User: The target is a CsbD-like domain-containing protein from Chloroflexota: MNKDIFEGKWKQMRGEAKSWWGKLTDDDLDRAAGKFDVLAGLLQEKYGYTRERAADEIDKHVTEYETKLKT
The starting binder is an antibody Fv: VH: EVQLQQSGAELVRAGSSVKMSCKASGYTITEYGMNWVKQRPGQGLEWIGYIWPSYGIIKYNEKFKGKTTLTVDKSSSTAYMQLRSLTSEDSAVYFCARGEDPAYPRGMGYWGQGTTLTVSS VL: DISMTQGTSSLSARLGDRVTISCRASQDINDNLNWYQQKPDGTVSLLIYYTNKLGSGVPSRFSGSGSGTDYSLTISTLEQEDIATYFCQQRKSYPWTFGGGTKLEIK

Folding the sequences together gives this model.
Amino acid sequence: MNKDIFEGKWKQMRGEAKSWWGKLTDDDLDRAAGKFDVLAGLLQEKYGYTRERAADEIDKHVTEYETKLKT
Amino acid sequence: EVQLQQSGAELVRAGSSVKMSCKASGYTITEYGMNWVKQRPGQGLEWIGYIWPSYGIIKYNEKFKGKTTLTVDKSSSTAYMQLRSLTSEDSAVYFCARGEDPAYPRGMGYWGQGTTLTVSS
Amino acid sequence: DISMTQGTSSLSARLGDRVTISCRASQDINDNLNWYQQKPDGTVSLLIYYTNKLGSGVPSRFSGSGSGTDYSLTISTLEQEDIATYFCQQRKSYPWTFGGGTKLEIK
């Protein structure tokens, strides 16, 4: 995952991330502020994911989001 | 030991402003979110907002935007809440409350004792 | 705003009883539900966070359950010190909101 690209798109994705990961709260998302590693840590805390799975989930949703934007 | 010591009861006239304090000890005040909560008799608890200096976040409940200003003074380890244009609806007990953890706040784990505000006409 | 409803504002029970307090959210809050206790002297403390996790120092007789919009707090064996008002709170979405409270009395 390109962390600079992730950070740059955060404003557009914040609302979607709340939908993607229902256990994340508004304050979780404000603290994450587009930082991939912070978001991955939140997913590990709330979903019990391994670090690798948390990263894969983020990559998956970002890729799907970007695909939808192109249609 | 984490402690939040709030300033004493206030009796003020309608139309004025008040600034109440919440002195934190046992931790670094800028590293956690400090919440403020209002309790009127018979109306339960209302979240006013929070301030989290290390993240540069100040968030207000929309009902209190314009009424309330939240600040933190790092050097005195004190959080402040100012209420302006006071009316009888502002008469309440006000609590400060810190989140439980800097990475995963979870809930408001540490509460001050409350400050009673009475607004007279 | 997500509104939180506690259907019972007041509840009486005997020492040793099992007590359950209900809380309903106006929409799915994805387990982002906390419980607070306010003692008669006004002292507030966190009991339960994230539906069923005990706060620091909270006795094991307290437990929480629920999902979606429906949540509950259970005291397995009521003790005298449990006289208090209990508030649920959602923290899924700003503004965070509380239920109206359930005042627990011992008869």
Where does it sit?

Model: On helical residues including K18, D26, D27, D30, R31, E45 and K46, and the loop around G22 to T25. Target residues have no prefix; H: and L: mark the binder's heavy and light chains, each numbered sequentially. All structures and binding changes here are predictions, not measurements.

User: The first step is H:P105S, L:N30F and L:Y50D, whose original residues rest on R31, G22 and K23 respectively. Which way does affinity shift?

Model: Upward, by prediction, making this the incumbent, the best design so far. H:S105 hydrogen-bonds to D27, L:F30 covers G22 and K23, and L:D50 forms a salt bridge with K46. The new polar pairings plausibly help, though none is tested alone.

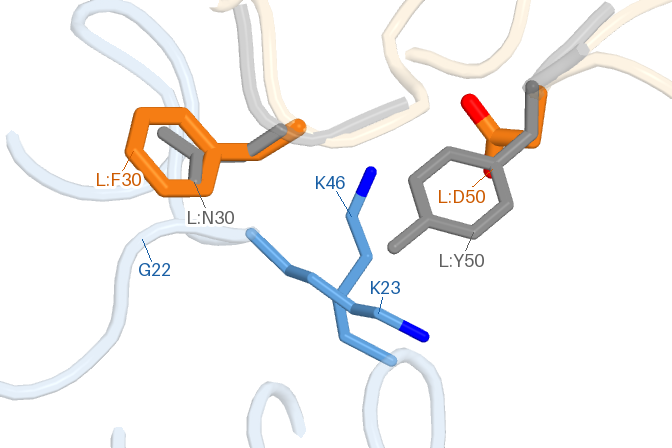
L:N30F and L:Y50D near G22, K23 and K46, with old side chains gray, new ones orange and target residues blue. These views use one predicted model apiece and draw its polar contacts as dashes; a bond that most other predictions lack is treated as absent in the text.

User: H:Y104 lies against L42 and E45, L:R91 bonds to T25 and D27, and L:Y94 spans D26, D27 and D30. Do H:Y104Q, L:R91Y and L:Y94H cost anything?

Model: Yes, predicted binding falls. Glutamine bonds to E45 but leaves L42, tyrosine only touches T25, and histidine bonds to D27 but abandons D30. Reduced aromatic packing may contribute.

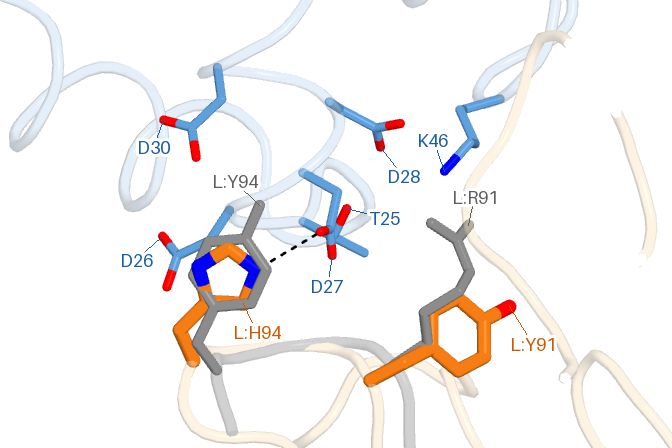
L:Y94H and L:R91Y near T25, D27 and D30.

User: H:S105 bonds to D27, H:R106 to E45, and L:N32 to K46 and the K23 backbone. Are H:S105R, H:R106K and L:N32D worth pursuing?

Model: No, modelled binding is far worse. The new arginine takes over E45, the lysine finds no steady partner, and aspartate merely touches T25. The salt bridge probably just moves, while hydrogen bonds disappear.

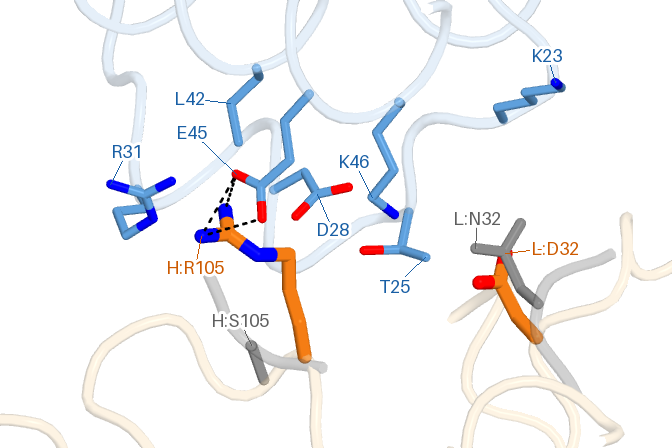
L:N32D and H:S105R near T25, E45 and K46.

User: H:K59 grazes D30, H:Y104 covers L42 and E45, and H:S105 bonds to D27. Should H:K59R, H:Y104F and H:S105A increase affinity?

Model: No real change is expected, so the incumbent stays. Phenylalanine keeps the packing, suggesting the hydroxyl is dispensable. Arginine pairs with D30, though near the like-charged R14, perhaps offsetting alanine's missing hydrogen bond.

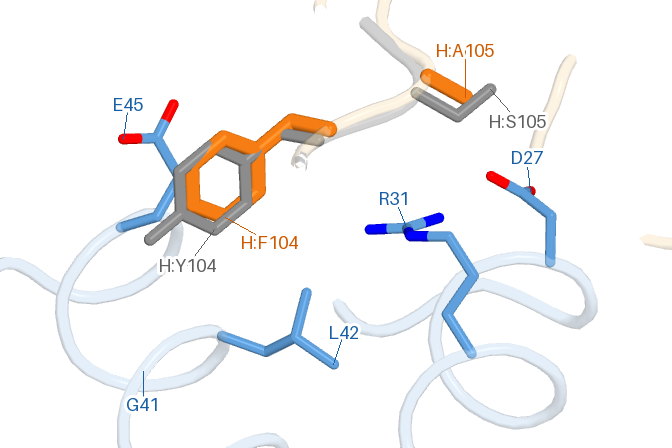
H:Y104F and H:S105A near D27, L42 and E45.

User: H:W52 and H:Y55 flank R31, while L:K92 lies along K18 and bonds to the G22, L24 and D26 backbones. True or false: H:W52E, H:Y55K and L:K92Q boost affinity.

Model: False; computed affinity drops. Glutamate pairs with R31, but lysine puts positive charge beside it, and glutamine misses L24. R31 may prefer aromatic neighbors, which can stack against arginine's flat tip.

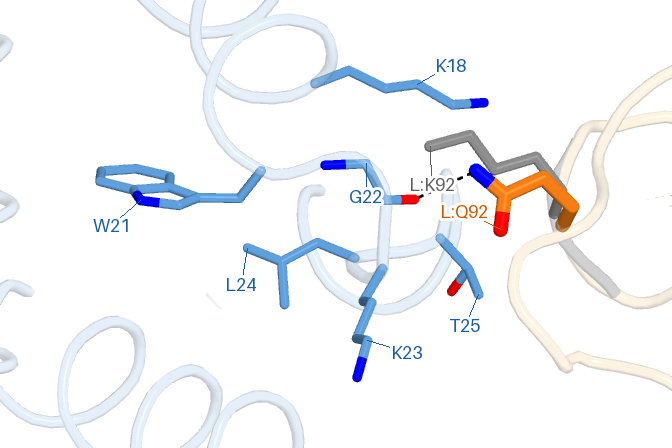
L:K92Q near K18, G22 and L24.

User: H:A103's backbone bonds to R31, L:F30 covers G22 and K23, and L:N32 contacts K23, T25 and K46. Would H:A103T, L:F30D and L:N32L improve the binder?

Model: Probably not; the prediction is worse. Threonine keeps the backbone bond, but aspartate touches only G22, and leucine packs without hydrogen-bonding. A looser hold on the target's loop could explain it.

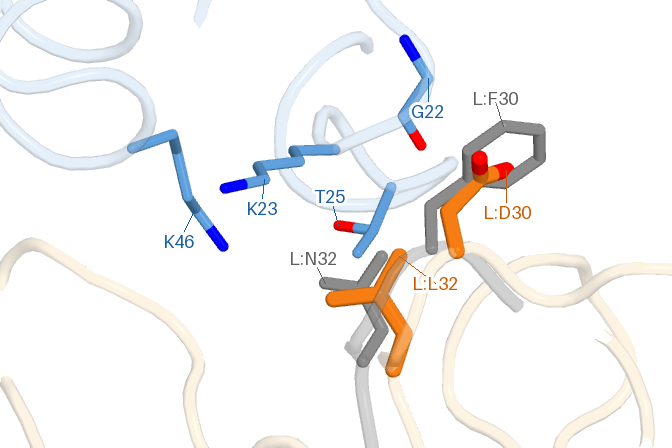
L:N32L and L:F30D near G22, K23 and T25.

User: H:W52 meets R31, L:F30 meets G22 and K23, and L:R91 bonds to T25 and D27 close to K46. Predict the direction for H:W52Y, L:F30H and L:R91N.

Model: Upward; affinity likely rises, and this becomes the incumbent. Tyrosine keeps R31, histidine keeps G22, and asparagine barely reaches the target. Meanwhile H:S105 gains T25 packing and a backbone hydrogen bond to D28. Removing arginine may ease repulsion from K46 and let the serine settle, outweighing the lost salt bridge.

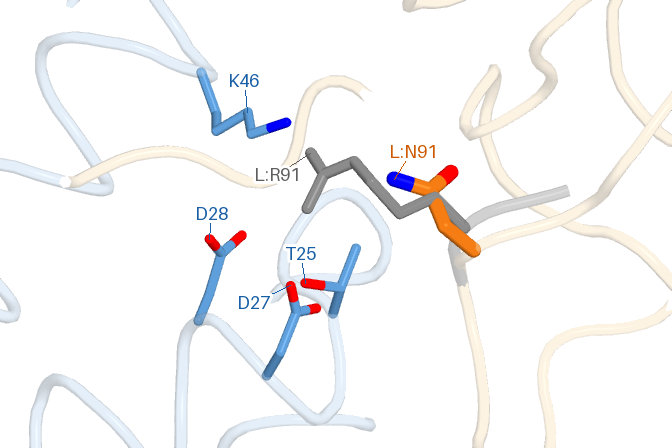
L:R91N near T25, D27, D28 and K46.

User: H:Y52 rests on R31, H:R106 pairs with E45, and L:N32 touches T25. Is there a cost to H:Y52F, H:R106S and L:N32Q?

Model: Yes, modelled binding weakens. Phenylalanine holds R31, but serine loses E45, and glutamine bonds to K46 while L:D50 lets go of it. The broken salt bridges are likely causes.

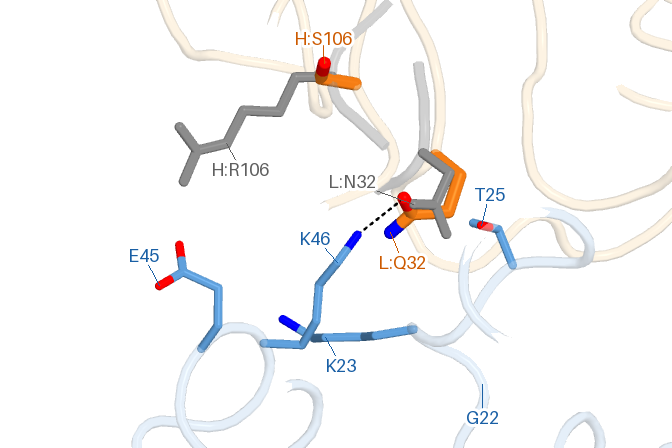
L:N32Q and H:R106S near T25, E45 and K46.

User: H:Y52 and H:A103 contact R31, and L:K92 grips the loop backbone. Is the variant with H:Y52W, H:A103T and L:K92Y worth pursuing?

Model: No, it is predicted to bind worse. The R31 contacts survive, but L:Y92 loses the L24 bond, H:S105 leaves T25 and D28, and L:D50 releases K46. The added bulk may unsettle the fit.

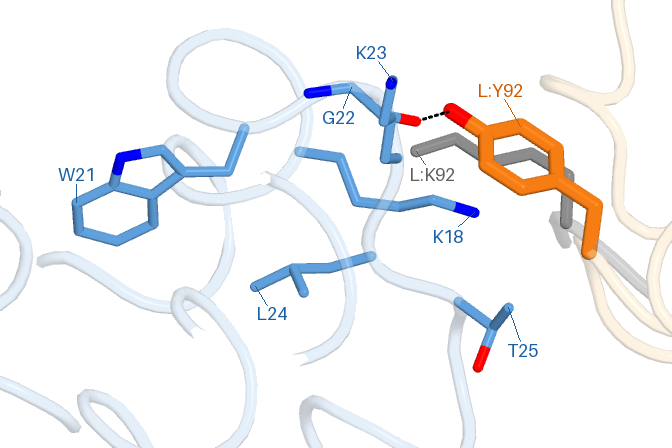
L:K92Y near K18, G22, L24 and T25.

User: L:N32 touches T25, L:K92 holds the loop, and L:Y94 spans D26, D27 and D30. Is an increase expected from L:N32W, L:K92H and L:Y94H?

Model: No, a large decrease is expected. No reliable pose emerges, so contacts cannot explain it, though two well-connected residues go at once.

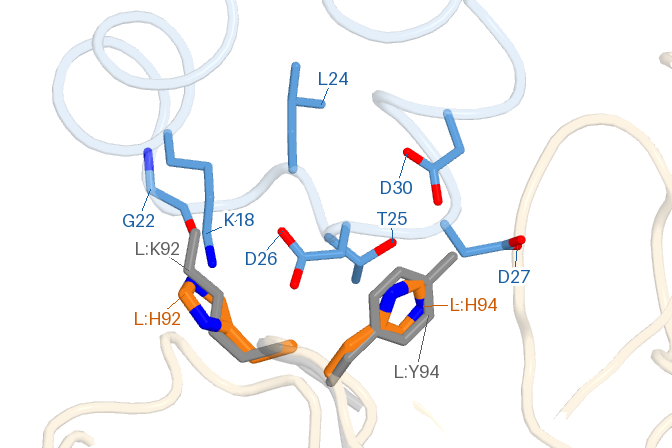
L:K92H and L:Y94H near G22, L24, D26 and D30.

User: L:S93 hydrogen-bonds to K18, and L:N32 and L:Y94 sit as before. True or false: L:N32D, L:S93A and L:Y94H raise affinity.

Model: False; predicted affinity falls sharply, and the placement is uncertain. Alanine lacks serine's hydroxyl, but its share of the loss is unknown.

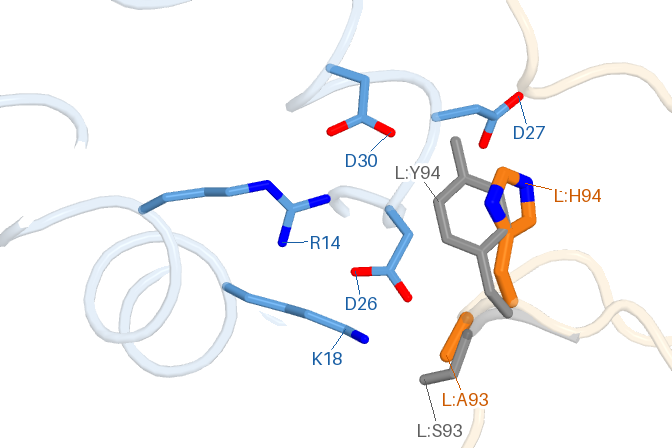
L:Y94H and L:S93A near K18, D26 and D30, with the variant laid onto the earlier design's pose.

User: H:S105 contacts T25, D27 and D28, L:N32 touches T25, and L:K92 holds the loop. Would H:S105I, L:N32E and L:K92A make a better binder?

Model: Probably not; the prediction is far worse, with no trustworthy pose. Isoleucine may suit the acidic pocket poorly, and alanine cannot supply lysine's side-chain bonds.

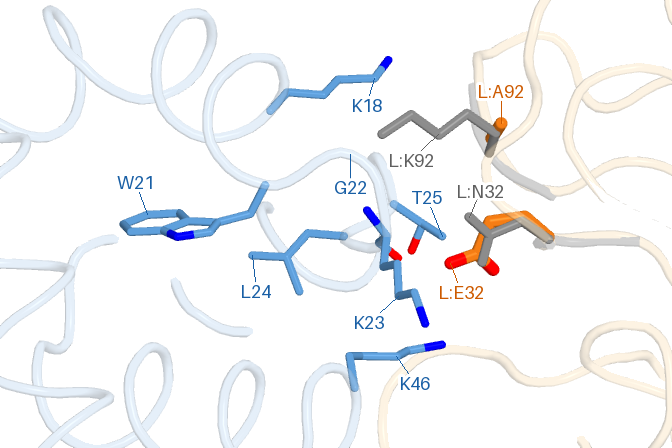
L:K92A and L:N32E near K18, G22 and T25, with the variant superimposed on the earlier design's pose.

User: H:Y52 rests on R31, L:D31 brushes K23, and L:Y94 covers D26, D27 and D30. Which way do H:Y52N, L:D31Q and L:Y94N move affinity?

Model: Steeply downward, by prediction. The binder's position is unresolved, so blaming the loss of both aromatic rings is only a guess.

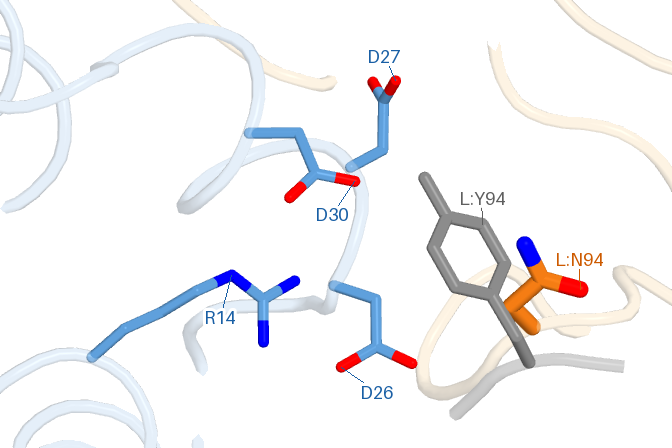
L:Y94N near D26, D27 and D30.

User: H:Y50 grazes D27 and D30, L:D50 pairs with K46, and L:N91 skims T25 and D27. Do H:Y50R, L:D50E and L:N91Y cost binding?

Model: Yes, the computed loss is large. Arginine pairs with D27 but approaches the positive R31, glutamate misses K46, and tyrosine rests on T25. H:S105 loses its contacts, perhaps crowded out by the larger residues.

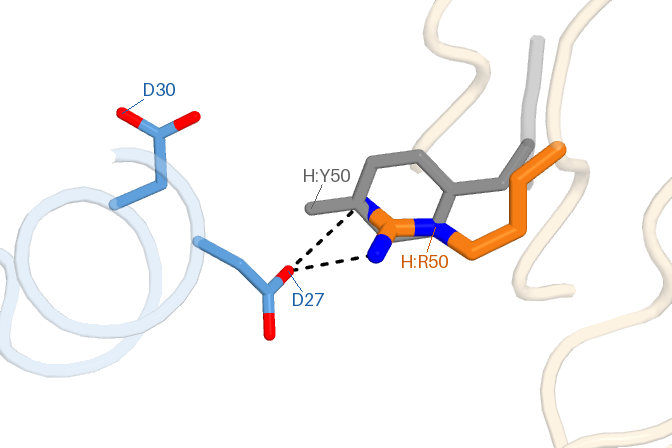
H:Y50R near D27 and D30.

User: H:P102 brushes R31, H:R106 pairs with E45, and L:Y94 bonds to D26 and D30. Are H:P102R, H:R106K and L:Y94M worth pursuing?

Model: No, modelled binding is weaker. The new arginine stays peripheral and lysine keeps E45. Methionine loses D30, which may matter even though H:K59 now pairs with it.

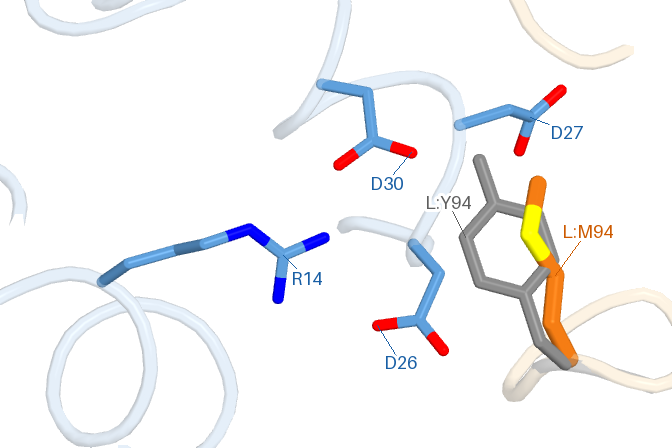
L:Y94M near D26, D27 and D30.

User: H:Y104 covers L42 and E45, H:S105 bonds to D27 and D28, and L:N32 touches T25. Should H:Y104W, H:S105T and L:N32F increase affinity?

Model: No, a major decrease is expected. Every substitution adds bulk, so crowding is plausible, but there is no dependable pose to confirm it.

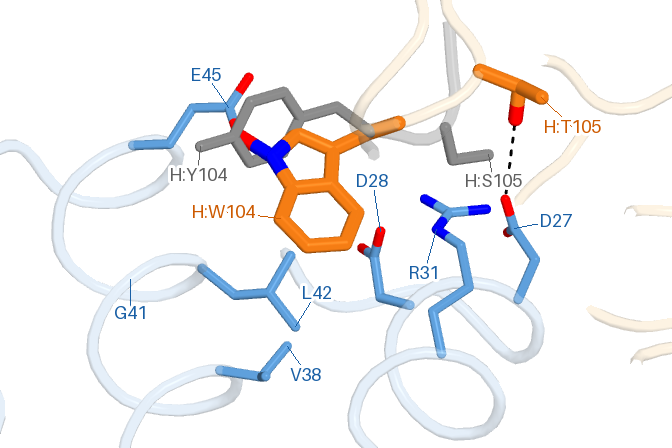
H:Y104W and H:S105T near D27, D28, L42 and E45.

User: L:D50 pairs with K46, L:S93 bonds to K18, and L:Y94 spans D26, D27 and D30. True or false: L:D50A, L:S93E and L:Y94Q boost affinity.

Model: False; predicted affinity drops substantially. Glutamate pairs with K18 and glutamine still bonds to D30, but alanine gives up K46 and the ring's packing against D27 and D30 vanishes. The gains apparently cannot compensate.

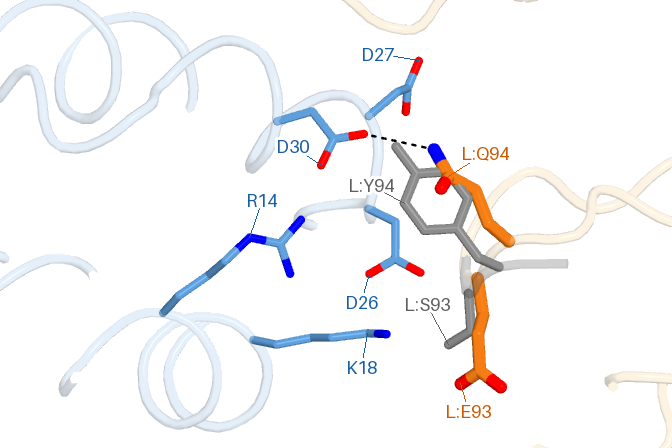
L:Y94Q and L:S93E near K18, D27 and D30.

User: Which design comes out best?

Model: The incumbent from step seven, carrying H:W52Y, H:P105S, L:N30H, L:Y50D and L:R91N. It is predicted to bind far better than the start, with moderate confidence in the interface.
Its sequence is: VH: EVQLQQSGAELVRAGSSVKMSCKASGYTITEYGMNWVKQRPGQGLEWIGYIYPSYGIIKYNEKFKGKTTLTVDKSSSTAYMQLRSLTSEDSAVYFCARGEDPAYSRGMGYWGQGTTLTVSS VL: DISMTQGTSSLSARLGDRVTISCRASQDIHDNLNWYQQKPDGTVSLLIYDTNKLGSGVPSRFSGSGSGTDYSLTISTLEQEDIATYFCQQNKSYPWTFGGGTKLEIK

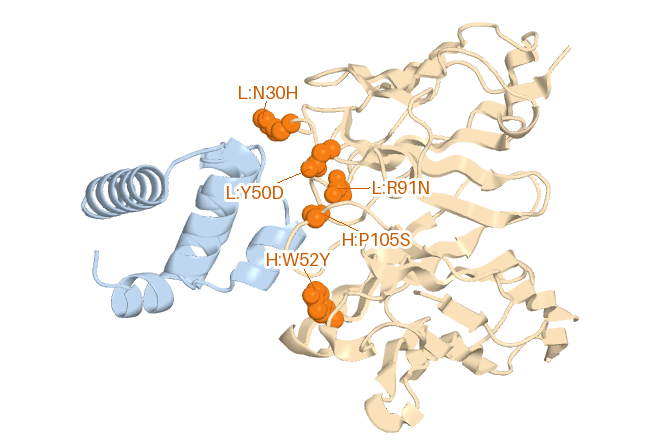
The whole final complex, with the target pale blue, the binder pale orange and side chains differing from the start as orange spheres.

User: What does this target want from a binder?

Model: Substitutions always come in groups, so individual preferences are inferences. The predictions favor L:Y94 across D26, D27 and D30, L:K92 against the loop backbone, L:S93 beside K18, and L:N32 at T25. They favor opposite charges at the edge, L:D50 for K46 and H:R106 for E45, with aromatics at H:52 and H:55 around R31 and tyrosine or phenylalanine at H:104 over L42. Near D27, they favor compact residues such as H:S105 and L:N91. They argue against extra bulk at H:105 or L:32, new positive charge beside R31, and trading ring packing for an isolated polar bond.